Edits to a minibinder against a GYD domain-containing protein

The target is a GYD domain-containing protein from Gammaproteobacteria.

Target sequence: MAQFMVTATYTDSAFAGMANNPHNREEAIGKILSALNMSLESLHMTLGGKLFMVISGTAEAGGALMIVAGASGSVTDISVDEVFSAADQMDWMQSAAAVMGAYKPANA

Starting binder sequence: SDSSKLWKDAMRIFLKILAERIKEESDGGDDDMLEVLFALLRDILGDAIAAFAERTGDKEFALDIVEKAIDLIREAGNEDALERYEAIYDEIAS

Folding the sequences together gives this model.
């Protein structure tokens, strides 16, 4: 399972629809993602309707969902970036240190 | 264009995933999850197909994916999704 940072902007019509039917967006999006064998790790929205969320799942399912959601007219300016934890970053640093320690210059 | 191909590929992938998930949840008897899956098929994918057909004029692709979705919906027995997709079919074919 991979993690993705998703950013998007709700359209004016989608934002108006949320005002007409207030609900828990985290709960609603979480159900959608769960239906696709994905999970919602965090969800935030700015006062201007910009969405920031971290999701877990496959790139195939996440990518397809985001493109289809954009095409349906609910969101614009979609970006999806794979993200890594601080623990992942530490593993990379430890692996790099091990490789650097084994490095032998051509004149050695 | 490259964006048209990406749009087509995304719709095919999304339908495939929904078909697999609907089959799994039908076997497991999770009606709440099935309701979510059919809402995604009916509304999110349905709206994307309709927008694609209107924007690109590629009726052949749009009708093909609508027909595949209708076959899935009829097999699973969801009347709200069937009504939406038959309306999409009629609009594209007209």
């Amino acid at each position: 399972m991979a993690q993705f940072m998703v950013t998007a902007t709700y359209t004016d019509s989608a934002f108006a629809g949320m005002a007409n039917n207030p609900h828990n967006r985290e709960e609603a999006i979480g159900k959608i993602l769960s239906a696709l064998n994905m999970s919602l790790e965090s969800l935030h929205m700015t006062l201007g309707g910009k969405l920031f969320m971290v999701i877990s799942g496959t790139a195939e399912a996440g990518g397809a969902l985001m493109i289809v959601a954009g095409a349906s007219g609910s969101v614009t300016d979609i970006s999806v970036d794979e993200v890594f934890s601080a623990a992942d970053q530490m593993d990379w640093m430890q692996s790099a240190a091990a490789v650097m320690g084994a490095y032998k210059p051509a004149n050695a | 264009s490259d964006s048209s191909k990406l749009w087509k590929d995304a719709m095919r992938i999304f339908l495939k995933i929904l078909a697999e998930r609907i089959k799994e949840e039908s076997d497991g008897g999770d009606d709440d999850m099935l309701e979510v899956l059919f809402a995604l098929l009916r509304d999110i994918l349905g709206d994307a197909i309709a927008a694609f057909a209107e924007r690109t004029g590629d009726k052949e692709f749009a009708l093909d994916i609508v027909e595949k979705a209708i076959d899935l919906i009829r097999e699973a027995g969801n009347e709200d999704a069937l009504e939406r997709y038959e309306a999409i079919y009629d609009e594209i074919a007209s």

All structures and binding changes here are computed predictions, unconfirmed by measurement.

Problem. A81V alters an alanine in the binder's fourth helix that has no steady target contact. For predicted binding, is it an upgrade or a downgrade from the starting design?

Solution. Neither; it is a sideways move, and the starting design stays. Valine also makes no steady contact, so its extra bulk probably goes unused.

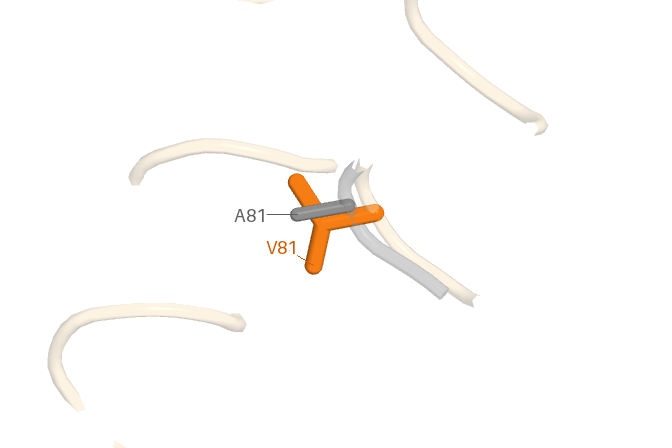
A81V has no target residue close enough to draw; close-ups show old side chains in gray, new ones in orange and target residues in blue. Dashes in these pictures mark polar contacts in a single prediction; some don't hold up in repeat predictions, and the text doesn't count them.

Problem. The candidate is L6R+F14L+I44S. The binder's L6, in the opening loop, meets target I67; F14, in helix 1, rests on target L36, A64, L65 and V68; and I44, in helix 2, meets target V68. Should it bind worse than the best design so far?

Solution. No, predicted binding is about the same, and the edits are not kept. R6 has no steady contact, L14 covers target A64, I67 and V68, and S44 still reaches V68. The binder shifts, bringing its W7 and M11 against target I67 and its I17 against target L36, which may offset the lost packing.

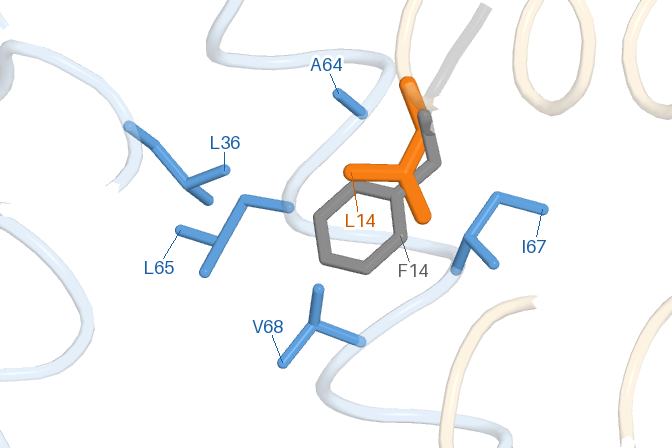
F14L with target L36, A64, L65, I67 and V68.

Problem. Consider I17R+E24I+A48N+A51N. In binder helix 1, I17 touches target A61 and E24 grazes target N37. In helix 2, A48 sits against target V68 and A71, while A51 grazes A71. Should this candidate be prioritized?

Solution. No, predicted binding falls sharply, and no reliable complex emerges. Larger polar groups at binder positions 17 and 48 may suit their nonpolar surroundings poorly, though no edit can be singled out.

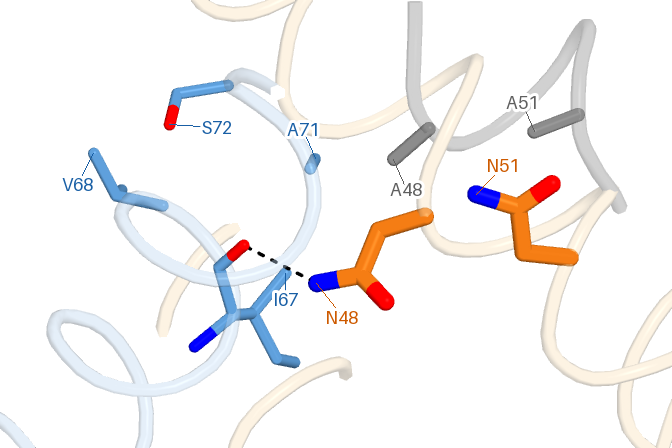
A48N+A51N with target I67, V68, A71 and S72.

Problem. R21K replaces an arginine in binder helix 1 that hydrogen-bonds to the backbone of target A35 and lies against target N37. Upgrade or downgrade?

Solution. A large predicted downgrade, with the binder's placement left uncertain. Lysine keeps the positive charge, so charge alone seems insufficient. Arginine's longer reach and flat, hydrogen-bonding tip probably matter here.

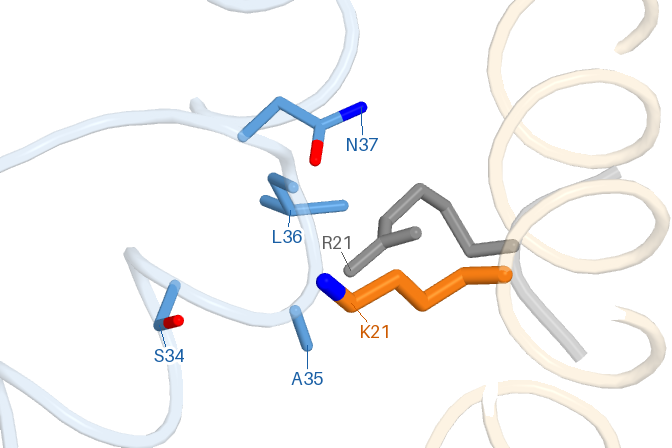
R21K with target S34, A35, L36 and N37.

Problem. Take F14G+R21Y+M33I+I44L. The binder's F14 covers the nonpolar patch around target A64 and V68, R21 bonds to the target A35 backbone, M33 in helix 2 touches target S34 and A35, and I44 touches target V68. Is weaker binding expected?

Solution. Yes, far weaker, and no dependable binding arrangement is found. Glycine removes a large hydrophobic side chain and can destabilize a helix, while tyrosine cannot reproduce arginine's bonding geometry. Either could contribute.

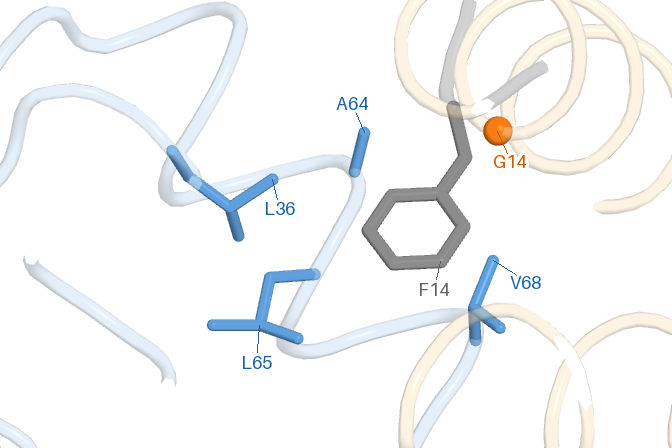
F14G, overlaid on the earlier pose, with target L36, A64, L65 and V68.

Problem. L40Y changes a leucine in binder helix 2 that nestles against target I32 and L36. Does it deserve priority?

Solution. No, predicted binding drops steeply, and the model cannot settle on a complex. Leucine likely fits this greasy spot closely, whereas tyrosine brings a rigid ring and a hydroxyl that is costly to bury.

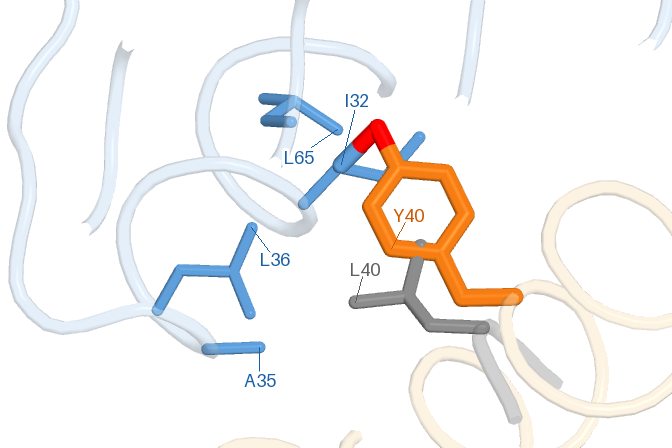
L40Y with target I32, A35, L36 and L65.

Problem. A48L enlarges the binder alanine lying against target V68 and A71. Is the candidate an upgrade or a downgrade?

Solution. A major predicted downgrade, without a trustworthy docking position. Leucine matches the nonpolar surface chemically, so the likely trouble is space: the helices may approach too closely for it.

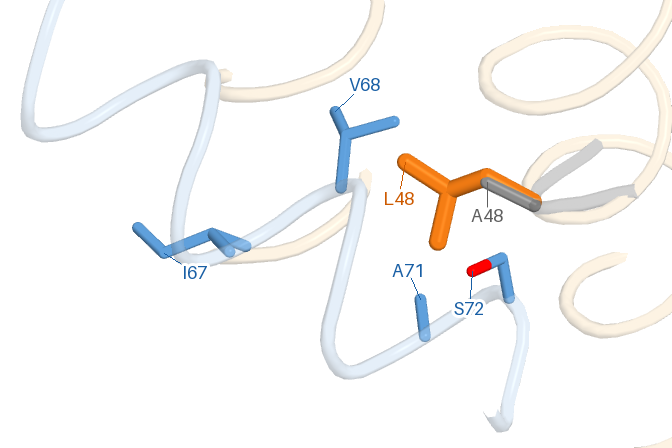
A48L, overlaid on the earlier pose, with target I67, V68, A71 and S72.

Problem. In F14I+I17T+L37K+L40A, all the replaced binder residues are hydrophobic. F14 touches target L36, A64, L65 and V68; I17 touches target A61; L37, in helix 2, touches target A35; and L40 touches target I32 and L36. Should binding be worse than for the best design so far?

Solution. Yes, it is predicted to be much worse, and the interface cannot be modelled with confidence. Shrinking side chains while adding polarity and charge plausibly erodes the hydrophobic center, although the individual effects are unknown.

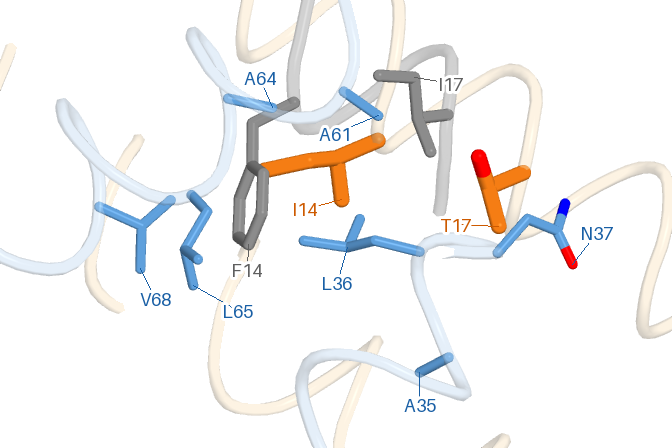
F14I+I17T with target A35, L36, N37, A61, A64, L65 and V68.

Problem. A48M puts a flexible, unbranched side chain where the binder's alanine meets target V68 and A71. Should it be prioritized?

Solution. No, expected binding falls a long way, and the placement is unreliable. Leucine and methionine have each fared badly alone, as has asparagine in a group, which suggests that this position needs to stay small.

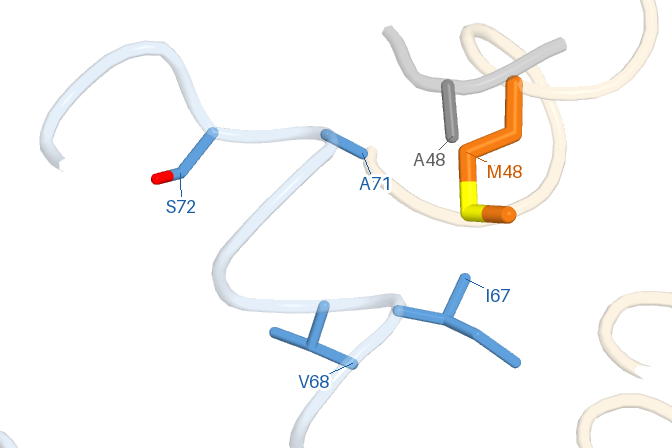
A48M with target I67, V68, A71 and S72.

Problem. V36I+L37M+L45V swaps hydrophobic residues along binder helix 2. V36 touches target K31, I32 and A35, L37 touches target A35, and L45 only brushes target V68. Upgrade or downgrade?

Solution. A large predicted downgrade, yielding no convincing complex. The contacts offer no clear explanation. These conservative swaps may together disturb a close fit or the binder's own core.

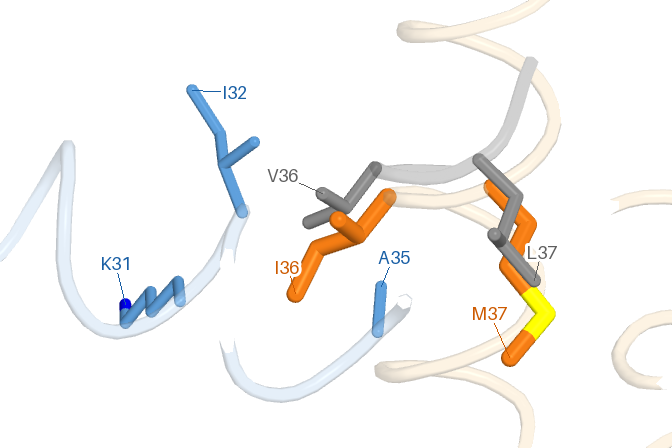
V36I+L37M with target K31, I32 and A35.

Problem. The candidate is L6I+D32E+F38Y. The binder's L6 leans on target I67, while D32 and F38 in helix 2 have no steady target contact. Should it bind worse than the best design so far?

Solution. No, it is predicted to bind better, and it becomes the best design so far. I6 only grazes target I67, which the binder's W7 now leans on, and neither E32 nor Y38 makes steady contact. The loop may settle more favorably, but these contacts do not establish which edit helps.

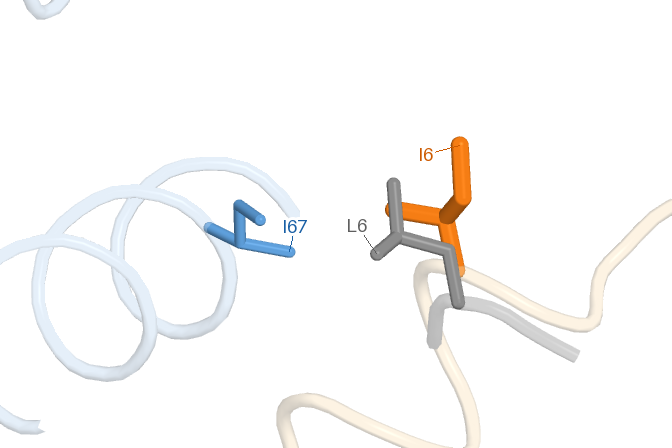
L6I with target I67.

Problem. W7T replaces the binder's loop tryptophan, which now lies across target I67, G70 and A71. Is this a candidate to prioritize?

Solution. Yes, predicted binding rises, and W7T is carried forward. Threonine only brushes target I67 and A71, so added contact at this position does not explain the gain. Perhaps the bulky ring keeps the rest of the binder from seating well.

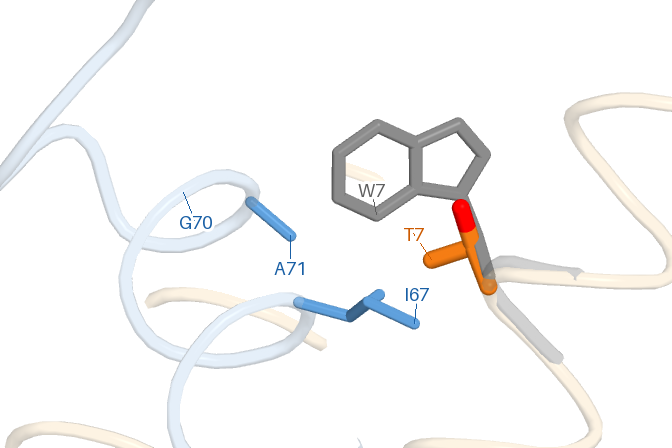
W7T with target I67, G70 and A71.

Problem. Consider A10L+M11I+L40T. In binder helix 1, A10 touches target I67 and M11 grazes target V68; in helix 2, L40 touches target I32 and L36. Upgrade or downgrade?

Solution. A severe predicted downgrade, with no well-defined bound position. Leucine may crowd position 10, and threonine offers less hydrophobic surface at position 40. Every replacement of L40 has come with a large predicted loss, though only tyrosine is tested alone.

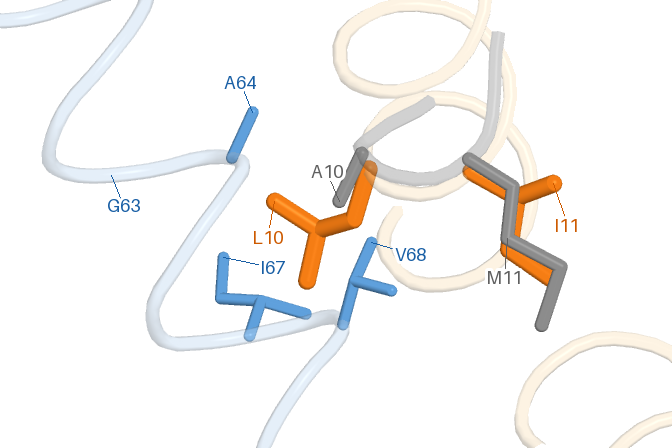
A10L+M11I, overlaid on the earlier pose, with target G63, A64, I67 and V68.

Problem. Take A10G+I13A+A76I+N78Q. In binder helix 1, A10 meets target I67 and I13 meets target E60 and A64. The binder's A76, in helix 3, and N78, in a loop, have no steady target contact. Is weaker binding expected?

Solution. No, predicted binding improves, and all these edits are kept. G10 skims target G63, A64 and I67, A13 still meets target E60, and the other two remain without steady contact.

The binder shifts. Its D2 gains a backbone-to-backbone hydrogen bond with target G70, and its K5 rests on target I78 and bonds to that residue's backbone. Meanwhile, binder F14, V36 and L40 lose target L65, A35 and I32, respectively. Smaller side chains may let helix 1 reseat and the opening loop engage, though no edit is isolated.

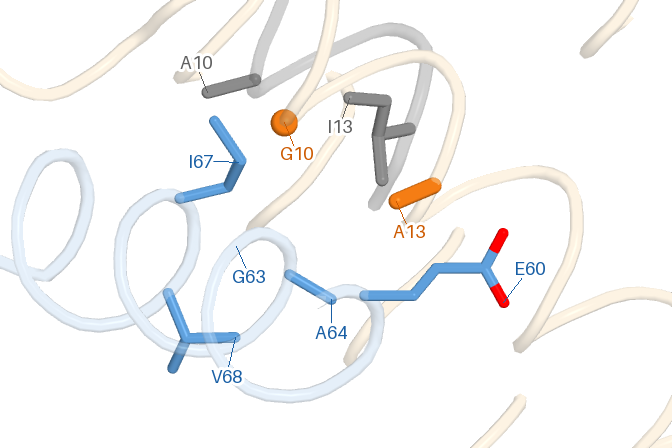
A10G+I13A with target E60, G63, A64, I67 and V68.

Problem. D47N removes the charge from an aspartate in binder helix 2 that now only grazes target A71. Should it be prioritized?

Solution. There is no particular reason to, since predicted binding hardly changes, and D47 stays. Asparagine makes the same glancing contact, suggesting that charge matters little at this edge.

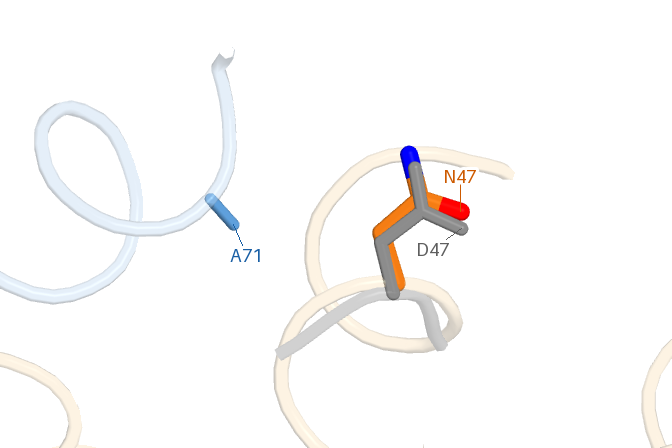
D47N with target A71.

Problem. D2E lengthens the binder's loop aspartate, which touches target I78 and bonds through its backbone to target G70. Upgrade or downgrade?

Solution. Neither; the prediction is a sideways move, and D2 is retained. Glutamate touches target T76 and I78 and bonds to the backbone of target D77, but loses the G70 bond and sits near D77's negative charge. The gains and costs may cancel.

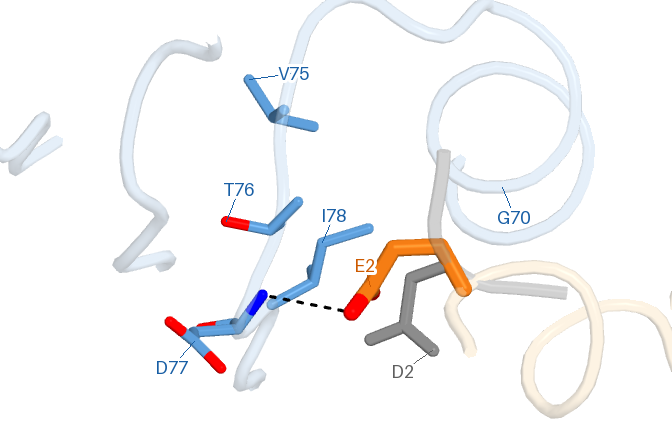
D2E with target G70, V75, T76, D77 and I78.

Problem. In E20Q+I44S+D64G, the binder's I44 rests on target V68, while E20 in helix 1 and D64 in helix 3 have no steady target contact. Should it bind worse than the best design so far?

Solution. No, predicted binding is about level, and the edits are not adopted. S44 lightly touches target V68 and A71, while Q20 and G64 make no steady contact. Serine has now appeared in two neutral candidates, so isoleucine's bulk seems dispensable here.

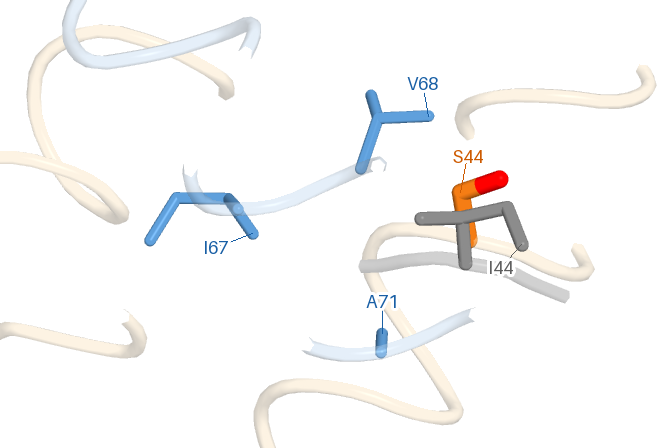
I44S with target I67, V68 and A71.

The best design overall carries L6I+W7T+A10G+I13A+D32E+F38Y+A76I+N78Q. It is predicted to bind far better than the starting design, with a confidently modelled interface.

Final binder sequence: SDSSKITKDGMRAFLKILAERIKEESDGGDDEMLEVLYALLRDILGDAIAAFAERTGDKEFALDIVEKAIDLIREIGQEDALERYEAIYDEIAS

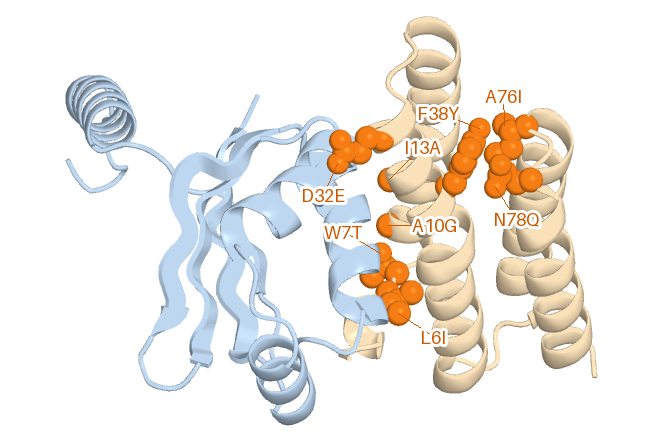
The final complex, with the target in pale blue, the binder in pale orange and side chains that differ from the start as orange spheres.

The predictions favor a close-fitting hydrophobic face against the target's helices. In the final model, binder F14 and I17 together cover target L36, A61, A64, I67 and V68, with leucine tolerated at position 14 in one combination. Binder I6 and M11 meet target I67, M33 and L37 meet target A35, and L40 and I44 meet target V68. Leucine is favored at position 40, whereas position 44 appears to accept serine.

Around this face, the predictions favor specific polar contacts. Arginine at binder position 21 hydrogen-bonds to target N37 and the backbone of target S34 and A35. Binder D2 and K5 bond to the backbone of target G70 and I78, respectively. Binder K16 and E32 form salt bridges with target E60 and K31, although their separate contributions are untested.

Small side chains are favored elsewhere on the binder: threonine over tryptophan at position 7, alanine at 48 and, on evidence from a combined candidate, glycine at 10 and alanine at 13. The predictions argue against enlarging A48, replacing R21 even with lysine, putting tyrosine at position 40, or stripping several central hydrophobic residues at once.